The site on this target, a PB1 domain-containing protein from Percomorphaceae, posed a mixed chemical problem: its strands and loops set lysine, arginine and acidic side chains beside exposed methionine, leucine and isoleucine. A binder had to accommodate charge, nonpolar surface and open backbone within one small area.

Target sequence: MHTAGMLASNGSIMDLDSELVKIKAHYRGDMLIADLAATVNFVELREEVRKMCSVAKQQPITLKWIDDEGDPCTISSQMELEEAFRIYNRTKRSGLLLHVFPSIPERPGMPCPGEDSE

Starting design, a 94-residue minibinder: SPASSRSRRVYTAREYLIEAAREMIEDARRQGESRRRLVRELERLKYAVENGEGSMISNLEEMIRIMRNNNLTEYAEVLEDLEDQLAYYRRLQQ

In silico complex, binder last:
């Protein structure tokens, strides 16, 4: 009952400011925009972004967010996601800007989607 | 509208631009004749995007110009999204 637990334990951080967080995912030369629950955790976020980008469920992805200085920072854990949300909430940006990268293909020499690999 | 749906709705940049234009046209029409020129500009842009005319960069630039020239402050969040999209496409050209 994670949603109910959120009311008791998580309501102080995200529920006061927003019920939803806008995710702006840049993938393969496009930007995909969706609203997710503000209480989304890292595992959920990664899976929702995978769905947004129509990436196969067996294809690993790397997420990077763009900090307030414009630098890409990797999100690879719950702790790193919480740091990104803290900065996002402090800056009052309209959404979390992510860059999404698929893993390197299993066959050597094949191009990666959305990258200059040649 | 892109912001009003509670179901998870995914927009490509092109779809987002089309939907933003549609919403702005509806709002502008409700405001009557004072916004007739705005409606025409938005309809022309929406049609161009729907038919694959112009580049995404030029279409985003045109939408941003329309929004700024008409002081569409109620769409500030949409403007931010379009500016993020434009910056991204410009980086891809480098």
């Amino acid at each position: 009952m994670h949603t109910a637990g959120m009311l008791a334990s998580n309501g102080s951080i995200m529920d006061l400011d927003s019920e939803l967080v806008k995710i702006k995912a840049h993938y393969r030369g496009d930007m995909l925009i969706a609203d997710l629950a503000a209480t989304v955790n890292f595992v959920e976020l990664r899976e929702e972004v995978r769905k947004m980008c129509s990436v196969a469920k067996q294809q690993p992805i790397t997420l990077k967010w763009i900090d307030d200085e414009g630098d890409p920072c990797t999100i690879s854990s719950q702790m790193e996601l919480e740091e990104a949300f803290r900065i996002y909430n402090r800056t009052k940006r309209s959404g979390l800007l992510l860059h999404v990268f698929p893993s390197i293909p299993e066959r050597p020499g094949m191009p990666c989607p959305g990258e200059d690999s040649e | 509208s892109p912001a009003s749906s509670r179901s998870r709705r995914v927009y490509t940049a092109r779809e987002y631009l089309i939907e933003a234009a549609r919403e702005m046209i509806e709002d502008a029409r409700r405001q009557g004749e004072s916004r007739r020129r705005l409606v025409r500009e938005l309809e022309r842009l929406k049609y161009a995007v729907e038919n694959g005319e112009g580049s995404m960069i030029s279409n985003l630039e045109e939408m941003i110009r329309i929004m700024r020239n008409n002081n569409l402050t109620e769409y500030a969040e949409v403007l931010e999204d379009l500016e993020d999209q434009l910056a991204y496409y410009r980086r891809l050209q480098q």

All structures and binding effects here came from computational prediction, and none was measured. In the starting model, the binder's N-terminal loop and the start of helix 1 ran along target Asp30 to Ile33, while helix 4 reached from target Lys22, Lys24 and Arg93 to Gly29. Each variant was built on, and compared with, the running best.

Y89L replaced a helix 4 tyrosine that hydrogen-bonded to target Asp30 and the backbone of Gly29. The substitution was predicted to be strongly favorable for binding and was carried forward. Leu89 packed against Gly29, and in the shifted pose binder Gln85 gained a hydrogen bond to the target's Met31 backbone, while binder Thr12 lost contact with Asp30. The smaller, nonpolar side chain may have let the helix settle better against this loop.

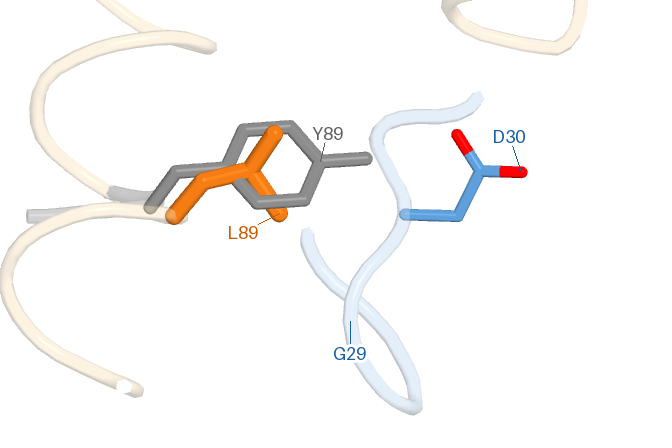
Y89L beside target Gly29 and Asp30, with the old side chain in gray, the new one in orange and target residues in blue. Throughout, dashed lines are the polar contacts of just the one model drawn; the discussion ignores those that don't recur across predictions.

R91N/L92I altered helix 4 residues that only grazed target His99 and Gly29, respectively. The variant was modelled as about as effective a binder as the running best and was not kept. Ile92 packed on Gly29, Asn91 made no steady contact, and the pose shifted. Both positions seemed peripheral to the interface.

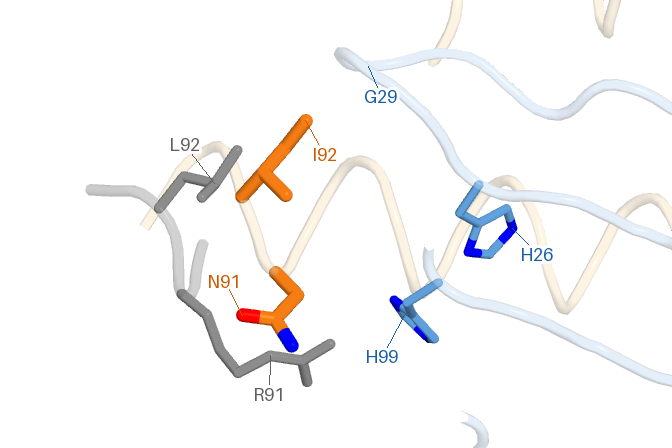
R91N/L92I with target His26, Gly29 and His99.

D81Q/D84E changed neighboring aspartates on helix 4. Asp81 had formed salt bridges with target Lys22 and Lys24, hydrogen-bonded to Ser94 and packed on Ile33, while Asp84 had paired with Lys24 and Arg93. The predicted outcome was a large loss, and the pair was discarded. The variant could not be placed on the target with confidence. Removing a charge and lengthening both side chains plausibly disrupted the fit to this basic patch, although their effects could not be separated.

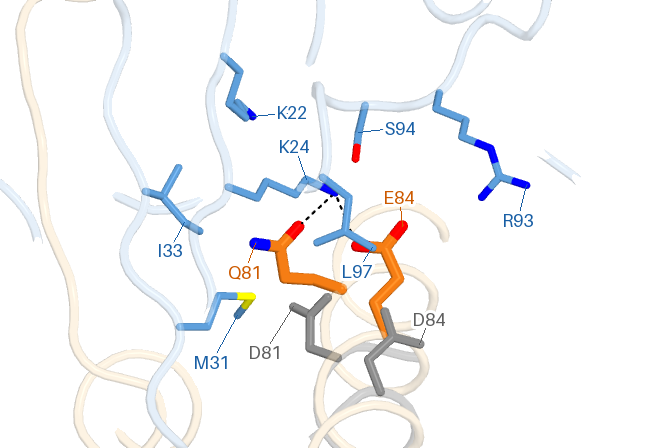
D81Q/D84E with target Lys22, Lys24, Ile33, Arg93 and Ser94.

R8P/R9K lay in the N-terminal loop, where Arg8 by then only brushed target Asp35, and Arg9 brushed Ile33 and Ala34. The pair was classed as enhancing predicted affinity and joined Y89L in the running best. The pose shifted, Pro8 packed on target Leu36, and Lys9 remained marginal. Proline may have stiffened the loop while supplying a nonpolar contact, but neither substitution was tested alone.

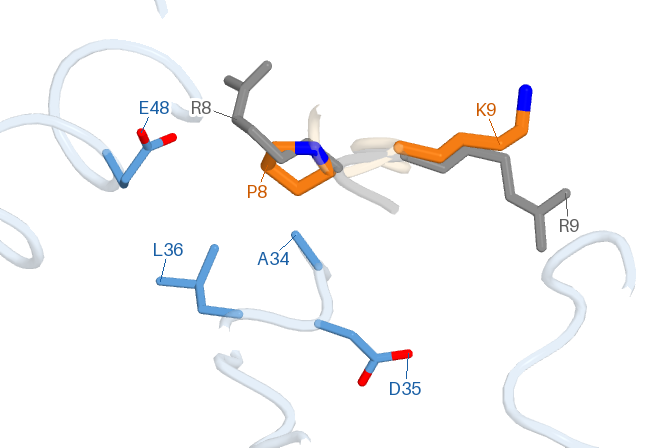
R8P/R9K with target Ala34, Asp35, Leu36 and Glu48, the old binder laid onto the new pose.

V10M replaced a loop valine that rested on target Leu32 and Met52. It was computed to be strongly unfavorable and was dropped. Met10 kept only the Met52 contact, the pose moved, and binder Asp81 lost its hydrogen bond to target Ser94, although binder Glu80 gained polar contacts. A short, branched side chain probably suited this spot better than a long, flexible one.

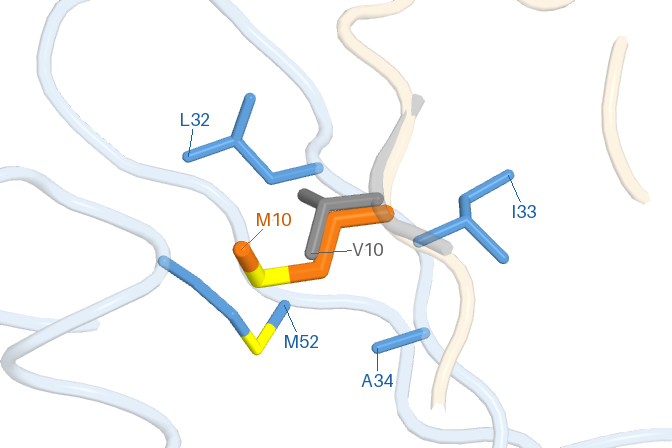
V10M with target Leu32, Ile33, Ala34 and Met52.

E19D/Q85E combined substitutions in helices 1 and 4. Glu19 had packed on target Leu7, and Gln85 had packed on Met31 and hydrogen-bonded to its backbone. The variant was predicted to be a much weaker binder and was set aside. In the altered pose, Asp19 had no steady contact, and Glu85 kept the packing without the hydrogen bond. Glutamate cannot donate such a bond and would bring negative charge near target Asp30, but shortening residue 19 may also have contributed.

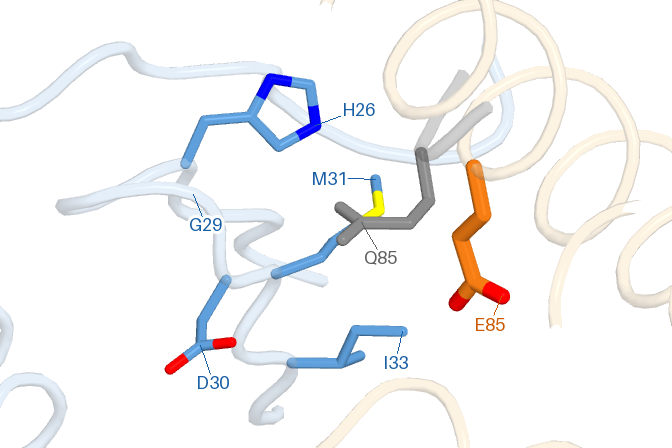
Q85E with target His26, Gly29, Asp30, Met31 and Ile33.

Q85Y alone exchanged the same glutamine, with its contacts to target Met31, for an aromatic residue. The computed result was an improvement, and the substitution was retained. Tyr85 lay across target Gly29, Asp30 and Met31 and hydrogen-bonded to the Gly29 backbone. Its flat ring and hydroxyl apparently covered more of the loop while still satisfying a backbone polar group, outweighing the loss of binder Val10's contact with target Leu32.

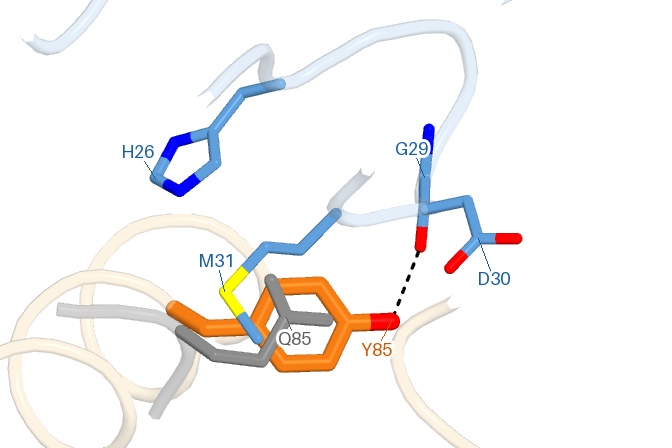
Q85Y with target His26, Gly29, Asp30 and Met31.

E80F replaced a helix 4 glutamate that formed a salt bridge with target Arg93 and a hydrogen bond to the Ser94 backbone. It sharply reduced predicted affinity and was not adopted. Phe80 merely packed on Arg93, and as the pose shifted, binder Glu77 and Asp81 both lost their salt bridges to target Lys22. The ring evidently could not replace the polar interactions, whose loss seemed to unsettle the neighboring acids.

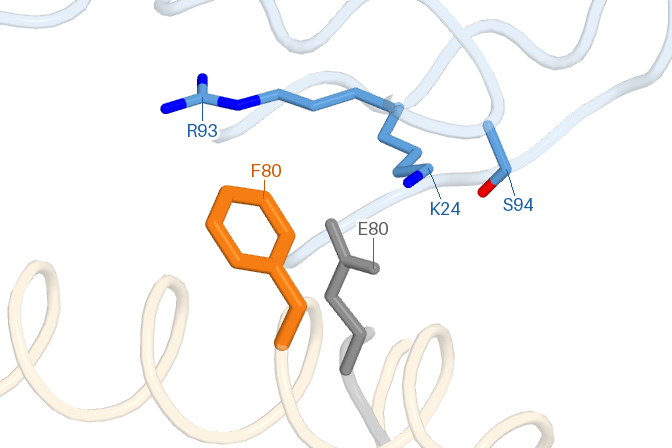
E80F with target Lys24, Arg93 and Ser94.

D27E lengthened a helix 1 residue with no steady target contact. It was predicted to be neutral, and the running best stood. Glu27 likewise made no lasting contact, as expected for a conservative change away from the interface.

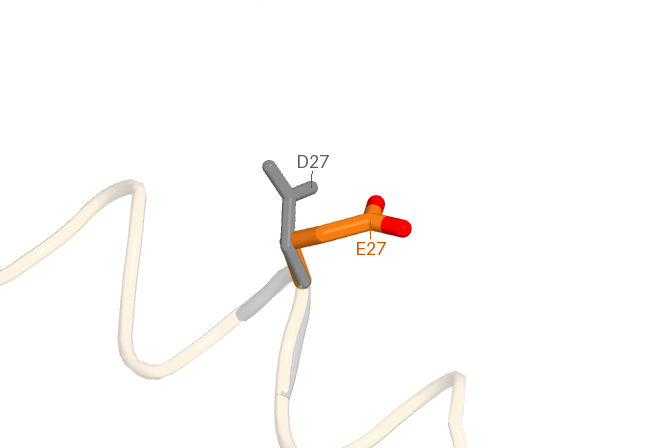
D27E, with the old binder laid onto the new pose and no target residue near enough to draw.

P8Y/Y85I replaced the loop proline lying against target Ala34 and Leu36, together with the tyrosine spanning Gly29 to Met31. The variant was modelled as a far weaker binder and was discarded. Tyr8 packed on Asp35 and Leu36, whereas Ile85 reached only Met31 and made no hydrogen bond. The pose shifted, and binder Ala13 and Tyr16 lost their packing on Met31. Poorer coverage of the target loop was a plausible cause, though removing the proline could have mattered too.

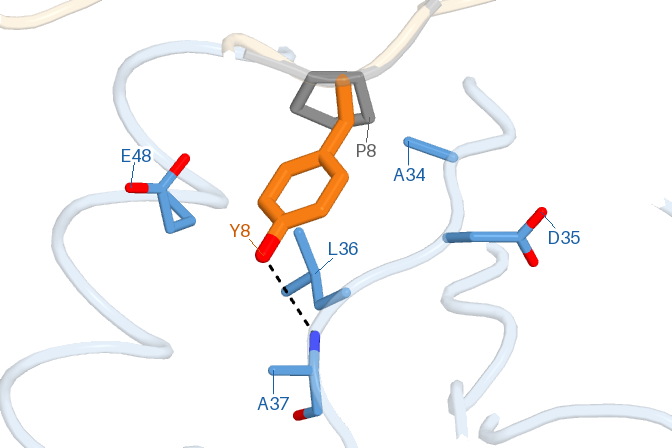
P8Y with target Ala34, Asp35, Leu36, Ala37 and Glu48.

T12N/E33K changed two binder loop residues: Thr12, which packed on target Leu32, and Glu33, which had no steady contact. Predicted engagement was essentially unchanged, and neither was kept. Asn12 only skimmed target Asp30 to Leu32, Lys33 made no steady contact, and binder Glu80 gained a salt bridge to target Lys24. The threonine's packing appeared dispensable.

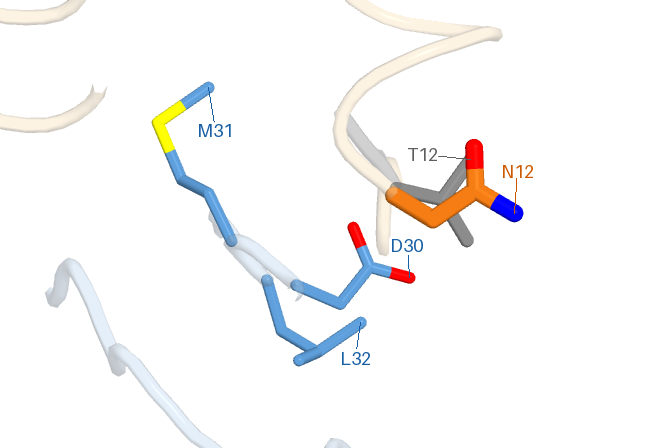
T12N with target Asp30, Met31 and Leu32.

T12S removed just a methyl group from that threonine beside target Leu32. It was classed as neutral for predicted affinity and was not carried forward. Ser12 also made only glancing contact, again suggesting tolerance of small polar residues here. New contacts elsewhere, with target Leu7 and Ser9, brought no evident benefit.

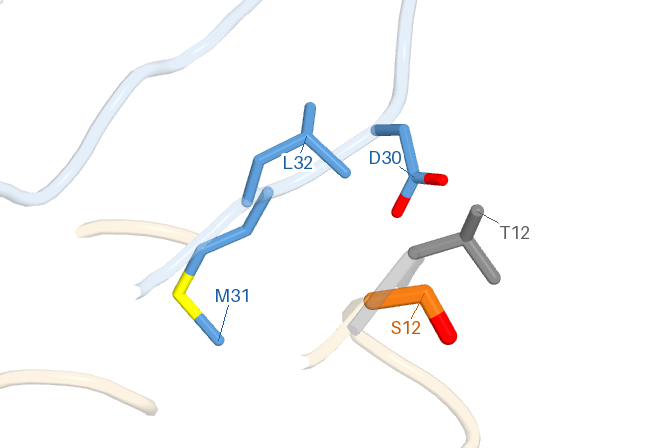
T12S with target Asp30, Met31 and Leu32.

Y85W enlarged the ring that covered target Gly29 to Met31 and hydrogen-bonded to the Gly29 backbone. The substitution was predicted to be strongly unfavorable and was dropped. Trp85 kept a hydrogen bond to that backbone but packed on His26 instead, and in the shifted pose binder Ala13 lost its backbone hydrogen bond to target Asp30. An aromatic donor was therefore not sufficient, and the indole was probably too bulky to sit as tyrosine had.

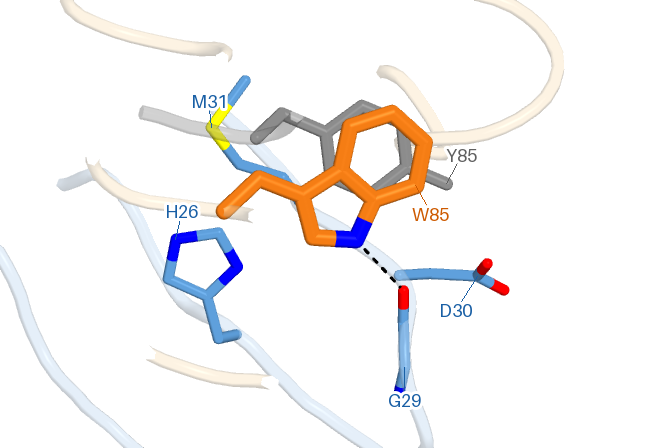
Y85W with target His26, Gly29, Asp30 and Met31.

E77D shortened a helix 4 glutamate that paired with target Lys22 and packed on Ser94. The variant was computed to bind about as well as the running best, which remained in place. Asp77 kept the packing but lost the salt bridge, while binder Glu80 gained one with target Lys24. That gain may have compensated, or the Lys22 pairing may have been minor.

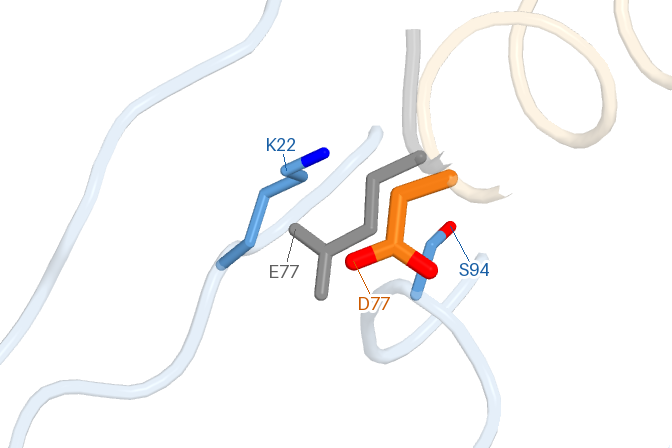
E77D with target Lys22 and Ser94.

E74D/Y88A changed a loop glutamate with no steady contact and a helix 4 tyrosine that packed on target His26 and Gly29 and hydrogen-bonded to the Arg28 and Gly29 backbone. The modelled outcome was a large loss, and the pair was discarded. Asp74 made no steady contact, and Ala88 scarcely reached the target. The pose moved, weakening the hold of binder Ala13 and Tyr16 on target Asp30 and Met31. Losing the ring and hydroxyl was the likelier cause, although Y88A was not isolated.

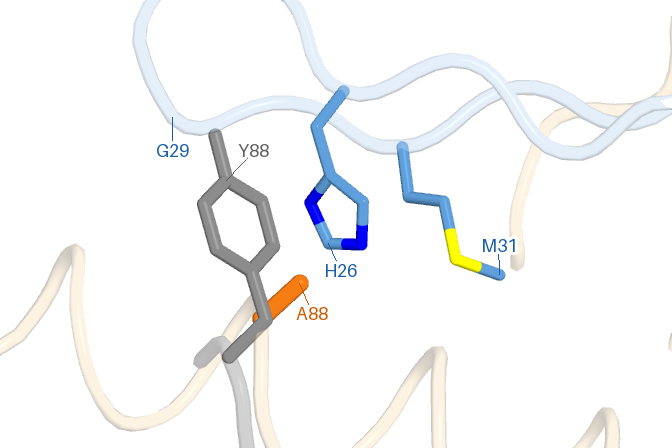
Y88A with target His26, Gly29 and Met31, the old binder laid onto the new pose.

S7A replaced a serine in the N-terminal loop that had no steady target contact. Predicted affinity stayed about the same, and it was not kept. Ala7 was equally unengaged, suggesting that the hydroxyl contributed little.

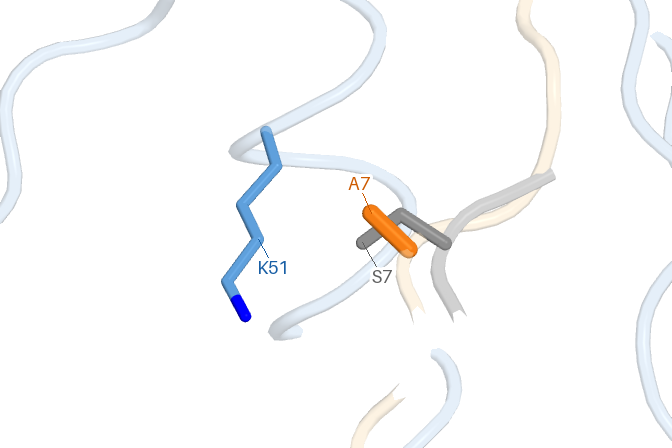
S7A with target Lys51.

The best design overall carried R8P/R9K/Q85Y/Y89L. It was predicted to bind far better than the starting design, with a confidently modelled interface.

Final sequence: SPASSRSPKVYTAREYLIEAAREMIEDARRQGESRRRLVRELERLKYAVENGEGSMISNLEEMIRIMRNNNLTEYAEVLEDLEDYLAYLRRLQQ

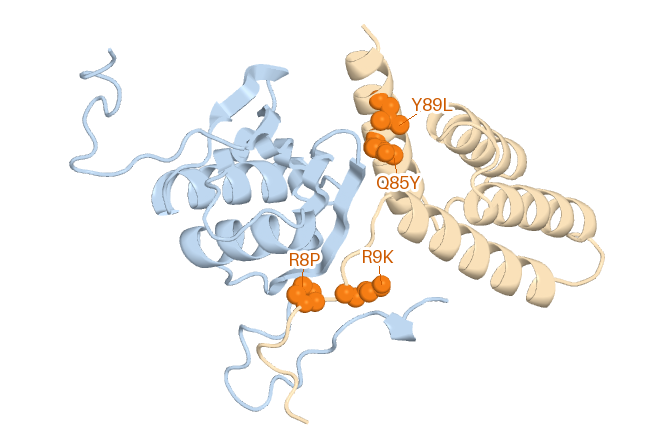
The final complex, with the target in pale blue, the binder in pale orange and side chains that differ from the start as orange spheres.

Overall, the predictions favored a binder that met each part of the site with matching chemistry. Facing target Lys22, Lys24, Arg93 and Ser94, they favored acids on helix 4, namely Glu80 and the Asp81/Asp84 pair, with either acid tolerated at 77. Over target His26 to Met31, they favored tyrosine at binder position 85, leucine at 89 and probably tyrosine at 88, combining close packing with hydrogen bonds to the target backbone. Along target Met31 to Leu36, the final model relied on backbone hydrogen bonds from binder Tyr11 and Ala13, supported by Tyr16 and Pro8, with compact Val10 against target Met52.

The predictions argued against phenylalanine at binder position 80, methionine at 10 and tryptophan at 85. Less certainly, because each came in a paired substitution, they disfavored altering the aspartates at 81 and 84, placing glutamate or isoleucine at 85, and truncating Tyr88. The substitutions tried at binder positions 7, 12, 27, 33, 91 and 92 made little predicted difference.